Engineer: The target is a phosphoesterase from Pseudomonadota, possibly just one domain of it: MPDNLRVVIVSDTHGELDERIAREAVASDLVVHAGDVGSREVLDALQPRAGRLIAVRGNNDVREKWHAGDWNLLDSLPWETRVTLPGGDLVVVHGHHYGNPGRCHARMRRDFSDARLVVYGHSHRECADRLGSPWILNPGAAGRVRTFGGPSFSLLMVRGSRWQVETRRFPLLQGTPAGKRRRAARV

The starting binder is a 68-residue miniprotein: MLKEVKIKDGDEEVSVYLTKNGNVRKIKIKNALFIAILQKKDELIITTASGKKFVIRKVGDKFVVEEK

Predicted starting complex, target first:
Amino acid sequence: MPDNLRVVIVSDTHGELDERIAREAVASDLVVHAGDVGSREVLDALQPRAGRLIAVRGNNDVREKWHAGDWNLLDSLPWETRVTLPGGDLVVVHGHHYGNPGRCHARMRRDFSDARLVVYGHSHRECADRLGSPWILNPGAAGRVRTFGGPSFSLLMVRGSRWQVETRRFPLLQGTPAGKRRRAARV
Amino acid sequence: MLKEVKIKDGDEEVSVYLTKNGNVRKIKIKNALFIAILQKKDELIITTASGKKFVIRKVGDKFVVEEK
């Protein structure tokens, strides 16, 4: 396990991944998708050049919404993943089983009290709650639609036992065809 | 109750927690960054960092693991 890891954390792509975020993912050591992936194409675009991709199942990752040829991949997505990294455990869930935003951080802290960081999605709203242990992080939505102020992702830098987290947001791309965005987003 | 299937490849450990029907519920990864997981029909194929493949298959009411 290298001493320095770059971990790209995304969620709620719903079948479309922002290309600027994809470029960050391809250059990382580990990519984490916190659910509502939406398609195989998103996972393919997230695959790091020299690293690994971990994804959990969201509440919208269902056979009715995925291409039938990809149902085996869909069925392999776990509800929860825990990864041991230098300095502690990273837990990934989508969050839809943990109640509303006002209560889900407390429930996650109770259930994952031995983790260092819990990553979730579902709300499409970025947050970084460092008020307790574990830290709780939502990277926001990394797709082209259903974002709050543009697509976002989080970066976890692991340097020995030190962890640093930041979230970046990109402006919406100019010139996005309205017809394509409207048609894809409505489903 | 979830059934645990554990795979070891050197110092790498992966625990896969499955429902009785073979649906993957949880994955725990220790000392390994990199597990590729592929479901094909009634098989779950786990490739470790060394490139070894482990196949989890449901046989009756049990899960068996084979290295390929």

Analyst: Every structure and every effect on binding here is computed, not measured.

Engineer: Binder K28, in the third strand, only grazes the target's R82. How would binding shift with K28→A?

Analyst: It would probably not shift. Alanine grazes R82 too, which suggests the lysine contributes little. The starting design remains the reference.

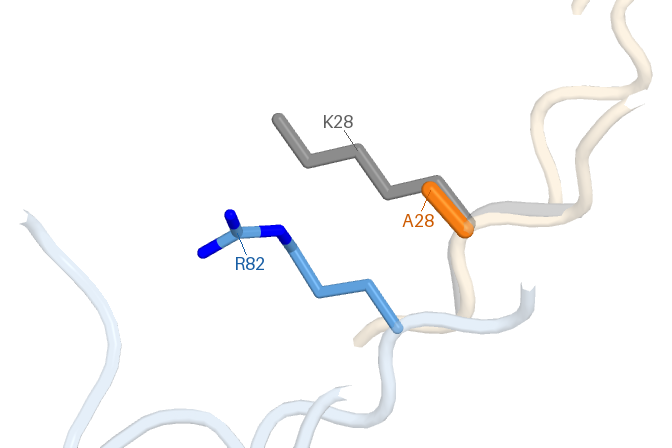
K28→A beside R82, with the old side chain in gray, the new one in orange and target residues in blue. The close-ups each come from a single predicted structure, whose polar contacts are dashed; some don't hold up in repeat predictions, and the text doesn't count them.

Engineer: Binder Q39, in the fourth strand, rests against the target's N72 and S76. What would you expect from Q39→K?

Analyst: Stronger binding, probably. Lysine keeps S76 and trades N72 for D75 on the same target helix. Its positive charge plausibly suits that aspartate, though no salt bridge appears. This mutant becomes the reference.

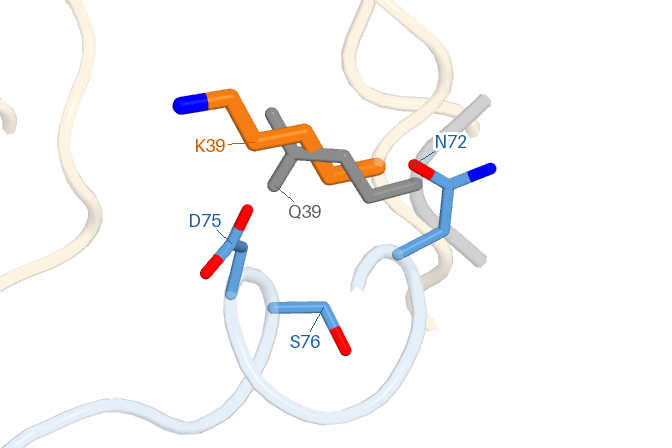
Q39→K with target residues N72, D75 and S76.

Engineer: In a binder loop, L33 lies against the target's M1 and hydrogen bonds to the backbone at R52, while F34 leans on R52. Should we expect improvement from L33→H + F34→Y?

Analyst: No, expect a decline. Histidine only brushes the target's M1, P2 and R52, and tyrosine only brushes G51 and R52. More polar side chains may sit less snugly here, but their effects can't be separated.

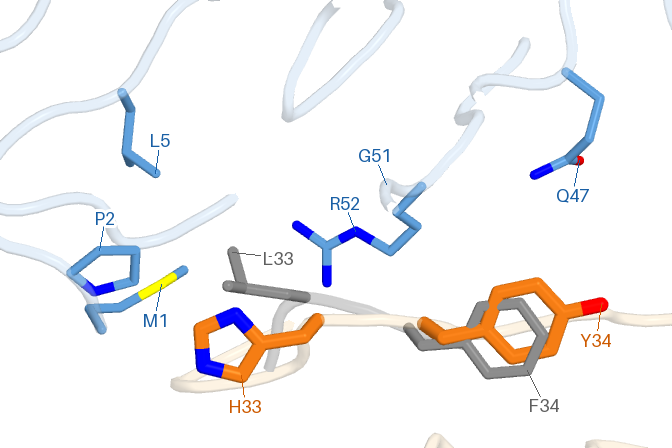
L33→H + F34→Y with target residues including M1, P2, G51 and R52.

Engineer: Binder L38, in the fourth strand, makes glancing contact with the target's N72, L73 and S76. Would L38→F make the binder better?

Analyst: Probably not; it looks unchanged. Phenylalanine has no lasting contact with the target, so the extra bulk seems to buy nothing. We keep leucine.

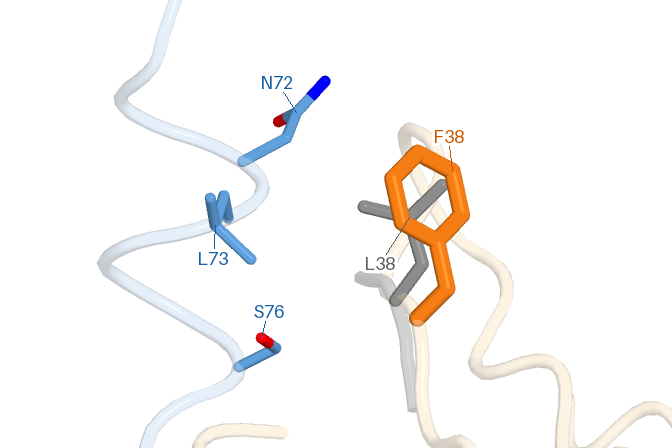
L38→F with target residues N72, L73 and S76.

Engineer: Binder I27, in the third strand, sits against the target's P78 and shares backbone hydrogen bonds with E80 and R82. Is the interaction likely to be reinforced by I27→K?

Analyst: No, likely undermined, and severely. The prediction no longer settles on a reliable binding arrangement. Lysine probably brings a charge into a sheltered, nonpolar spot, and it favors strand geometry less than isoleucine does.

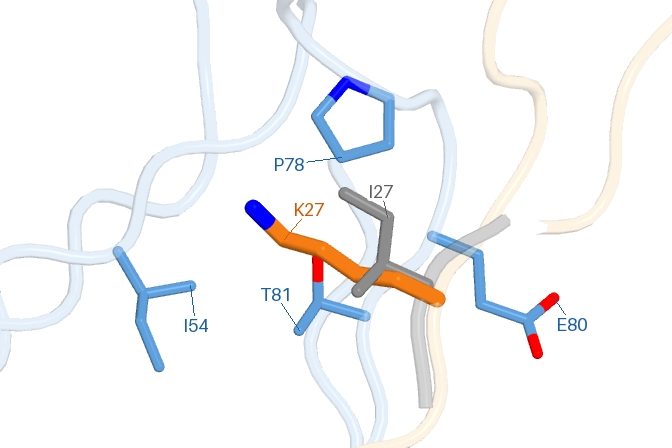
I27→K laid onto the earlier design's pose, with target residues I54, P78, E80 and T81.

Engineer: Back to binder L38, at the fringe of the target's N72, L73 and S76. Is L38→K an upgrade or a downgrade?

Analyst: Neither; the prediction is a sideways move. Lysine makes no consistent target contact. With both a ring and a charge tolerated, this position seems peripheral. The reference stands.

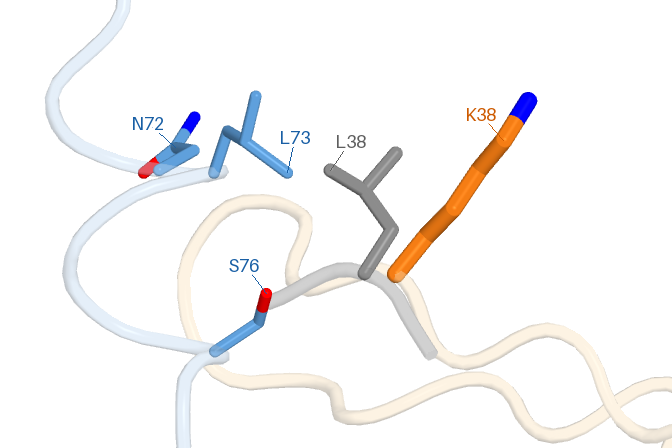
L38→K with target residues N72, L73 and S76.

Engineer: Binder L33 has its contact with the target's M1 and its backbone hydrogen bond at R52. How would binding shift with L33→Q alone?

Analyst: It would likely weaken. Glutamine still meets M1, but the hydrogen bond is gone. I infer that leucine's branched, nonpolar side chain seats this loop better than a polar amide does.

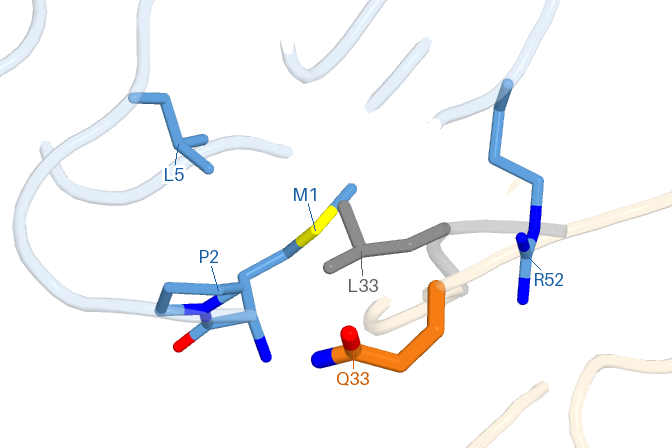
L33→Q with target residues M1, P2, L5 and R52.

Engineer: Binder I27 touches the target's P78 and pairs with the backbone of E80 and R82. What would you expect from I27→V?

Analyst: Expect stronger binding, probably. Valine preserves all those contacts, and binder K39 gains a backbone hydrogen bond with the target's S76. Valine is just as branched near the backbone but one carbon smaller, which may let the surfaces settle closer. This is the new reference.

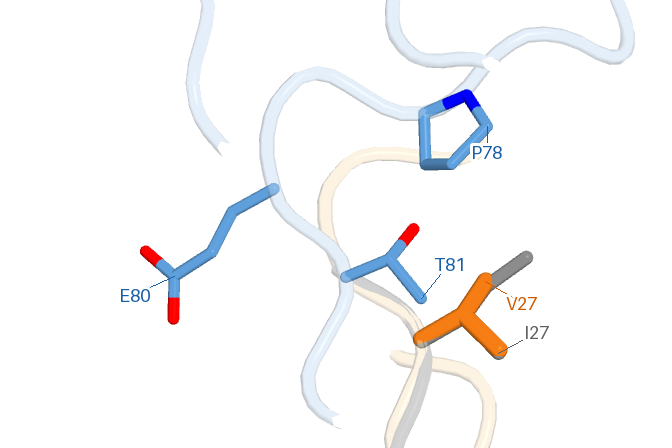
I27→V with target residues P78, E80 and T81.

Engineer: Binder N23 is in a loop, with no regular target contact. If we introduced N23→K, should we expect improvement?

Analyst: No, a decline is predicted. Lysine finds no partner either, while binder L38 slips off the target's N72 and binder K39 loses its hydrogen bond with S76. The effect looks indirect, perhaps through the loop's shape, since asparagine accommodates unusual backbone angles.

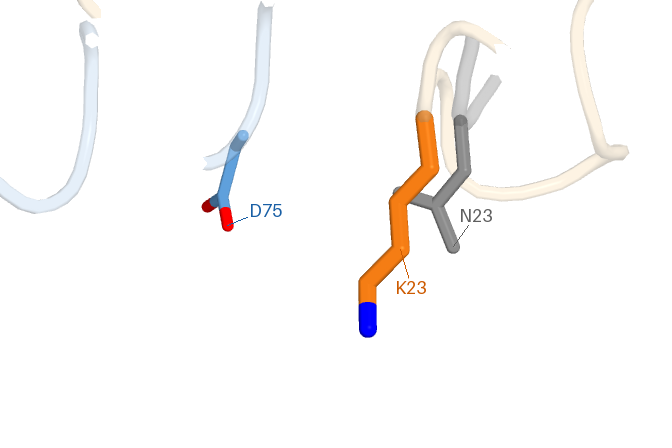
N23→K with target residue D75.

Engineer: Binder K39 lies along the target's D75 and S76, with that backbone hydrogen bond to S76. Would K39→Y make the binder better?

Analyst: Probably not; it looks far worse. Tyrosine meets the target's L73 instead, all of lysine's contacts disappear, and binder L38 leaves N72. A bulky, uncharged ring may fit this polar helix surface poorly enough to displace the binder.

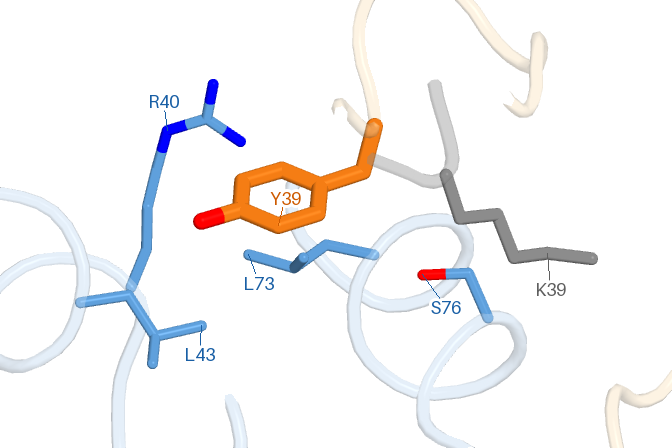
K39→Y with the old binder laid onto the new pose, showing target residues R40, L43, L73 and S76.

Engineer: In the loop before the third strand, binder N21 stays clear of the target and V24 touches the target's P78. Is the interaction likely to be reinforced by N21→E + V24→I?

Analyst: Yes, likely reinforced. Glutamate also stays clear, while isoleucine covers both S76 and P78. Its extra carbon may fill the space better, but neither change is isolated, so neither gets the credit. Both enter the reference.

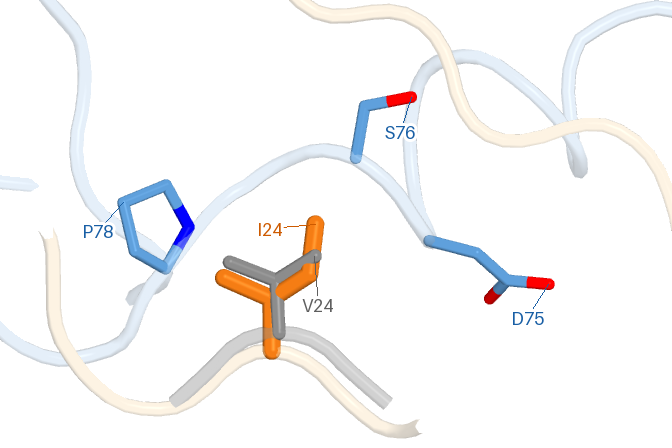
V24→I with target residues D75, S76 and P78.

Engineer: Binder A49, in another loop, just reaches the target's R52. Is A49→E an upgrade or a downgrade?

Analyst: A predicted upgrade. Glutamate forms a salt bridge with R52, and binder F34 gains contact with the target's L53. Pairing opposite charges may steady the arginine and help the neighboring binder loop settle. E49 is carried forward.

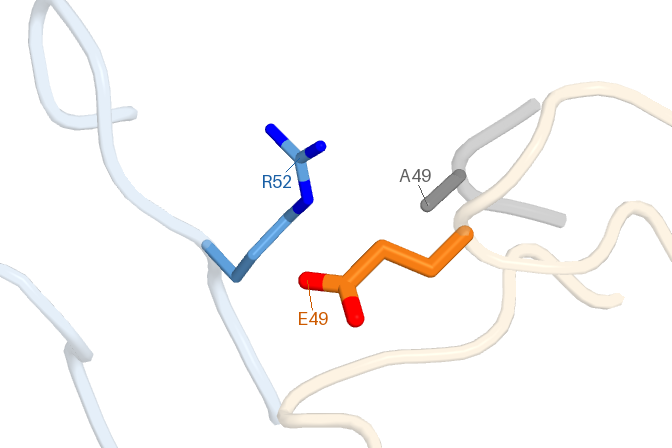
A49→E with target residue R52.

Engineer: Binder L33 now nestles among the target's M1, L5 and R52, and L38 skims N72 and S76. How would binding shift with L33→R + L38→F?

Analyst: It would likely weaken a great deal. Arginine retains only a faint contact with R52, and binder F34 loses the target's L53, although F38 does rest on N72. L38→F alone looked neutral in an earlier reference, so I suspect the arginine, which gives up nonpolar contacts and puts positive charge beside R52.

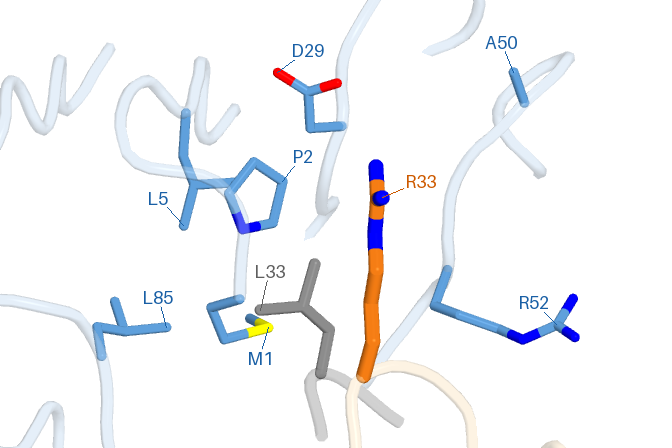
L33→R with target residues including M1, L5 and R52.

Engineer: Next door in that loop, binder A32 lightly touches the target's M1 and V83. What would you expect from A32→R?

Analyst: Weaker binding, likely. Arginine brushes only M1, and binder F34 again loses the target's L53. A long, charged side chain may nudge the loop out of place without offering anything in return.

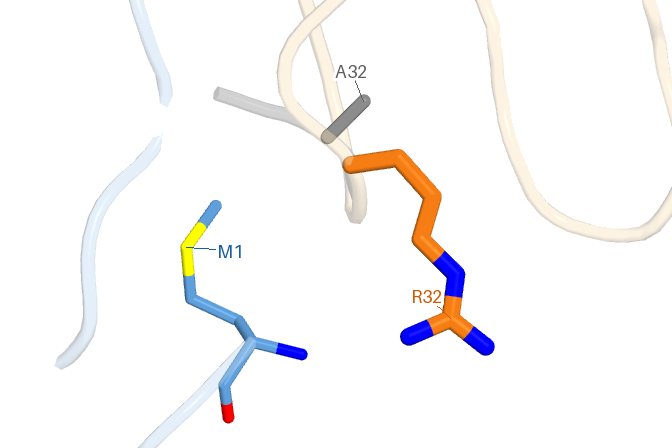
A32→R with target residue M1.

Engineer: Binder V27 rests on the target's P78, amid the backbone pairing with E80 and R82. Should we expect V27→W to improve the binder?

Analyst: No, expect a steep decline. No dependable bound arrangement emerges. Tryptophan is nonpolar but probably much too large to let the two strands come within hydrogen-bonding distance.

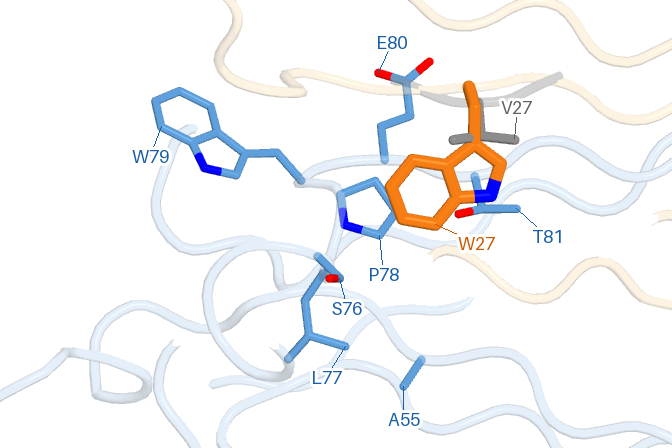
V27→W laid onto the earlier design's pose, with target residues including P78, E80 and T81.

Engineer: With that same V27 against the target's P78 and bonded to E80 and R82, would V27→I make the present binder better?

Analyst: Probably not; it looks worse. Isoleucine keeps the local contacts, but binder F34 loses the target's L53 and binder I37 loses a backbone hydrogen bond with S76. This fits the earlier comparison: one extra carbon here seems to loosen contacts elsewhere. Valine stays.

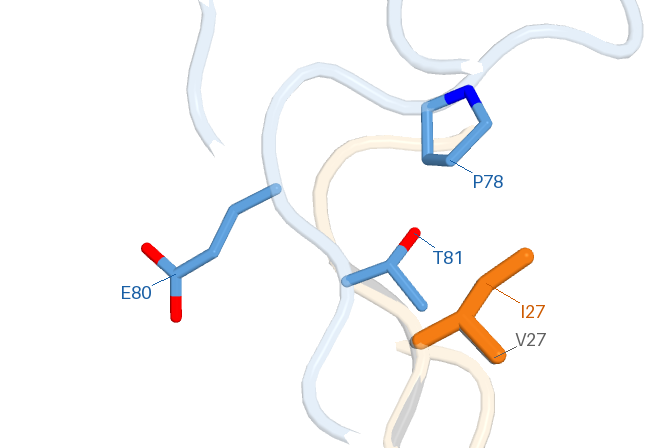
V27→I with target residues P78, E80 and T81.

Engineer: Binder I24 covers the target's S76 and P78, and K28 now lies against R82. Is the interaction likely to be reinforced by I24→M + K28→E?

Analyst: No, likely undermined. Methionine and glutamate touch the same target residues as their predecessors, so the contacts don't explain the drop, and either change could be responsible. Neither is kept.

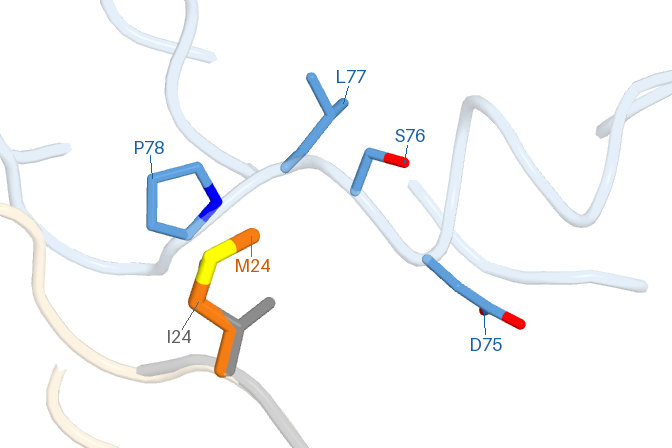
I24→M with target residues D75, S76, L77 and P78.

Engineer: Binder K28 lies against the target's R82, while loop residue I35 has no persistent target contact. Is K28→E + I35→A an upgrade or a downgrade?

Analyst: An upgrade, by prediction. Glutamate stays against R82 without a salt bridge, alanine makes no contact, and binder I37 loses its hydrogen bond with the target's S76. Those contacts don't account for the gain. Removing a positive charge beside an arginine could help, but K28→E was also in the previous mutant, so the benefit may come from I35→A, or I24→M may have masked it. Both changes join the reference.

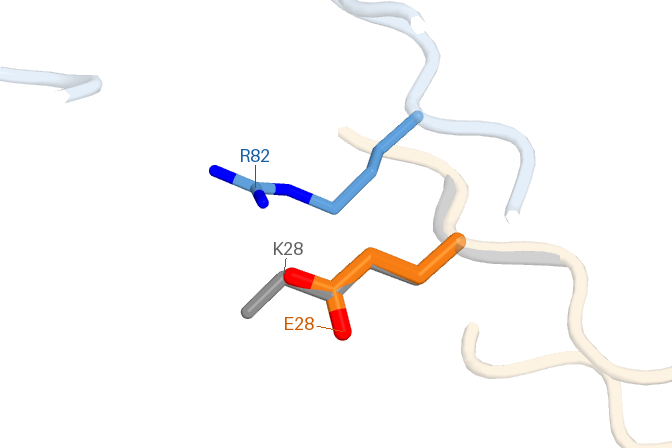
K28→E with target residue R82.

Engineer: Which design comes out best overall?

Analyst: That one, carrying N21→E + V24→I + I27→V + K28→E + I35→A + Q39→K + A49→E. It is predicted to bind far better than the starting design, with a confidently modelled interface. Its sequence is: MLKEVKIKDGDEEVSVYLTKEGNIRKVEIKNALFAAILKKKDELIITTESGKKFVIRKVGDKFVVEEK

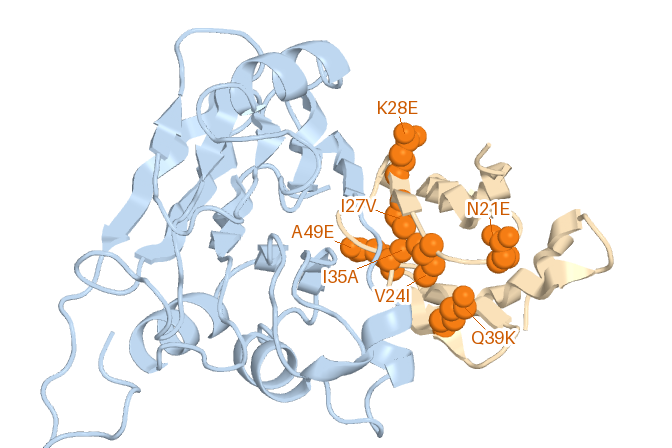
The final complex, with the target in pale blue, the binder in pale orange and the side chains that differ from the start as orange spheres.

Engineer: So what does this target want from a binder?

Analyst: The predictions favor a strand laid along the target's own, with binder R25, V27 and I29 making backbone hydrogen bonds to the target's W79, E80, R82 and T84. Position 27 does best with a small, branched, nonpolar side chain against the target's P78. Valine beats isoleucine, and lysine or tryptophan is heavily penalized. Nearby, the best design has isoleucine at 24 and glutamate at 28, though each arrived with another change.

At one flank, the predictions favor leucine at binder 33 against the target's M1, L5 and R52, with F34 beside it on R52 and L53, and glutamate at 49 to pair with R52. At the other, they favor lysine at binder 39 against the target's D75 and S76, while position 38 tolerates quite different side chains.

They argue against polar or charged replacements at binder 33, arginine at 32, tyrosine at 39 and lysine at 23, a position that seems to matter even without touching the target.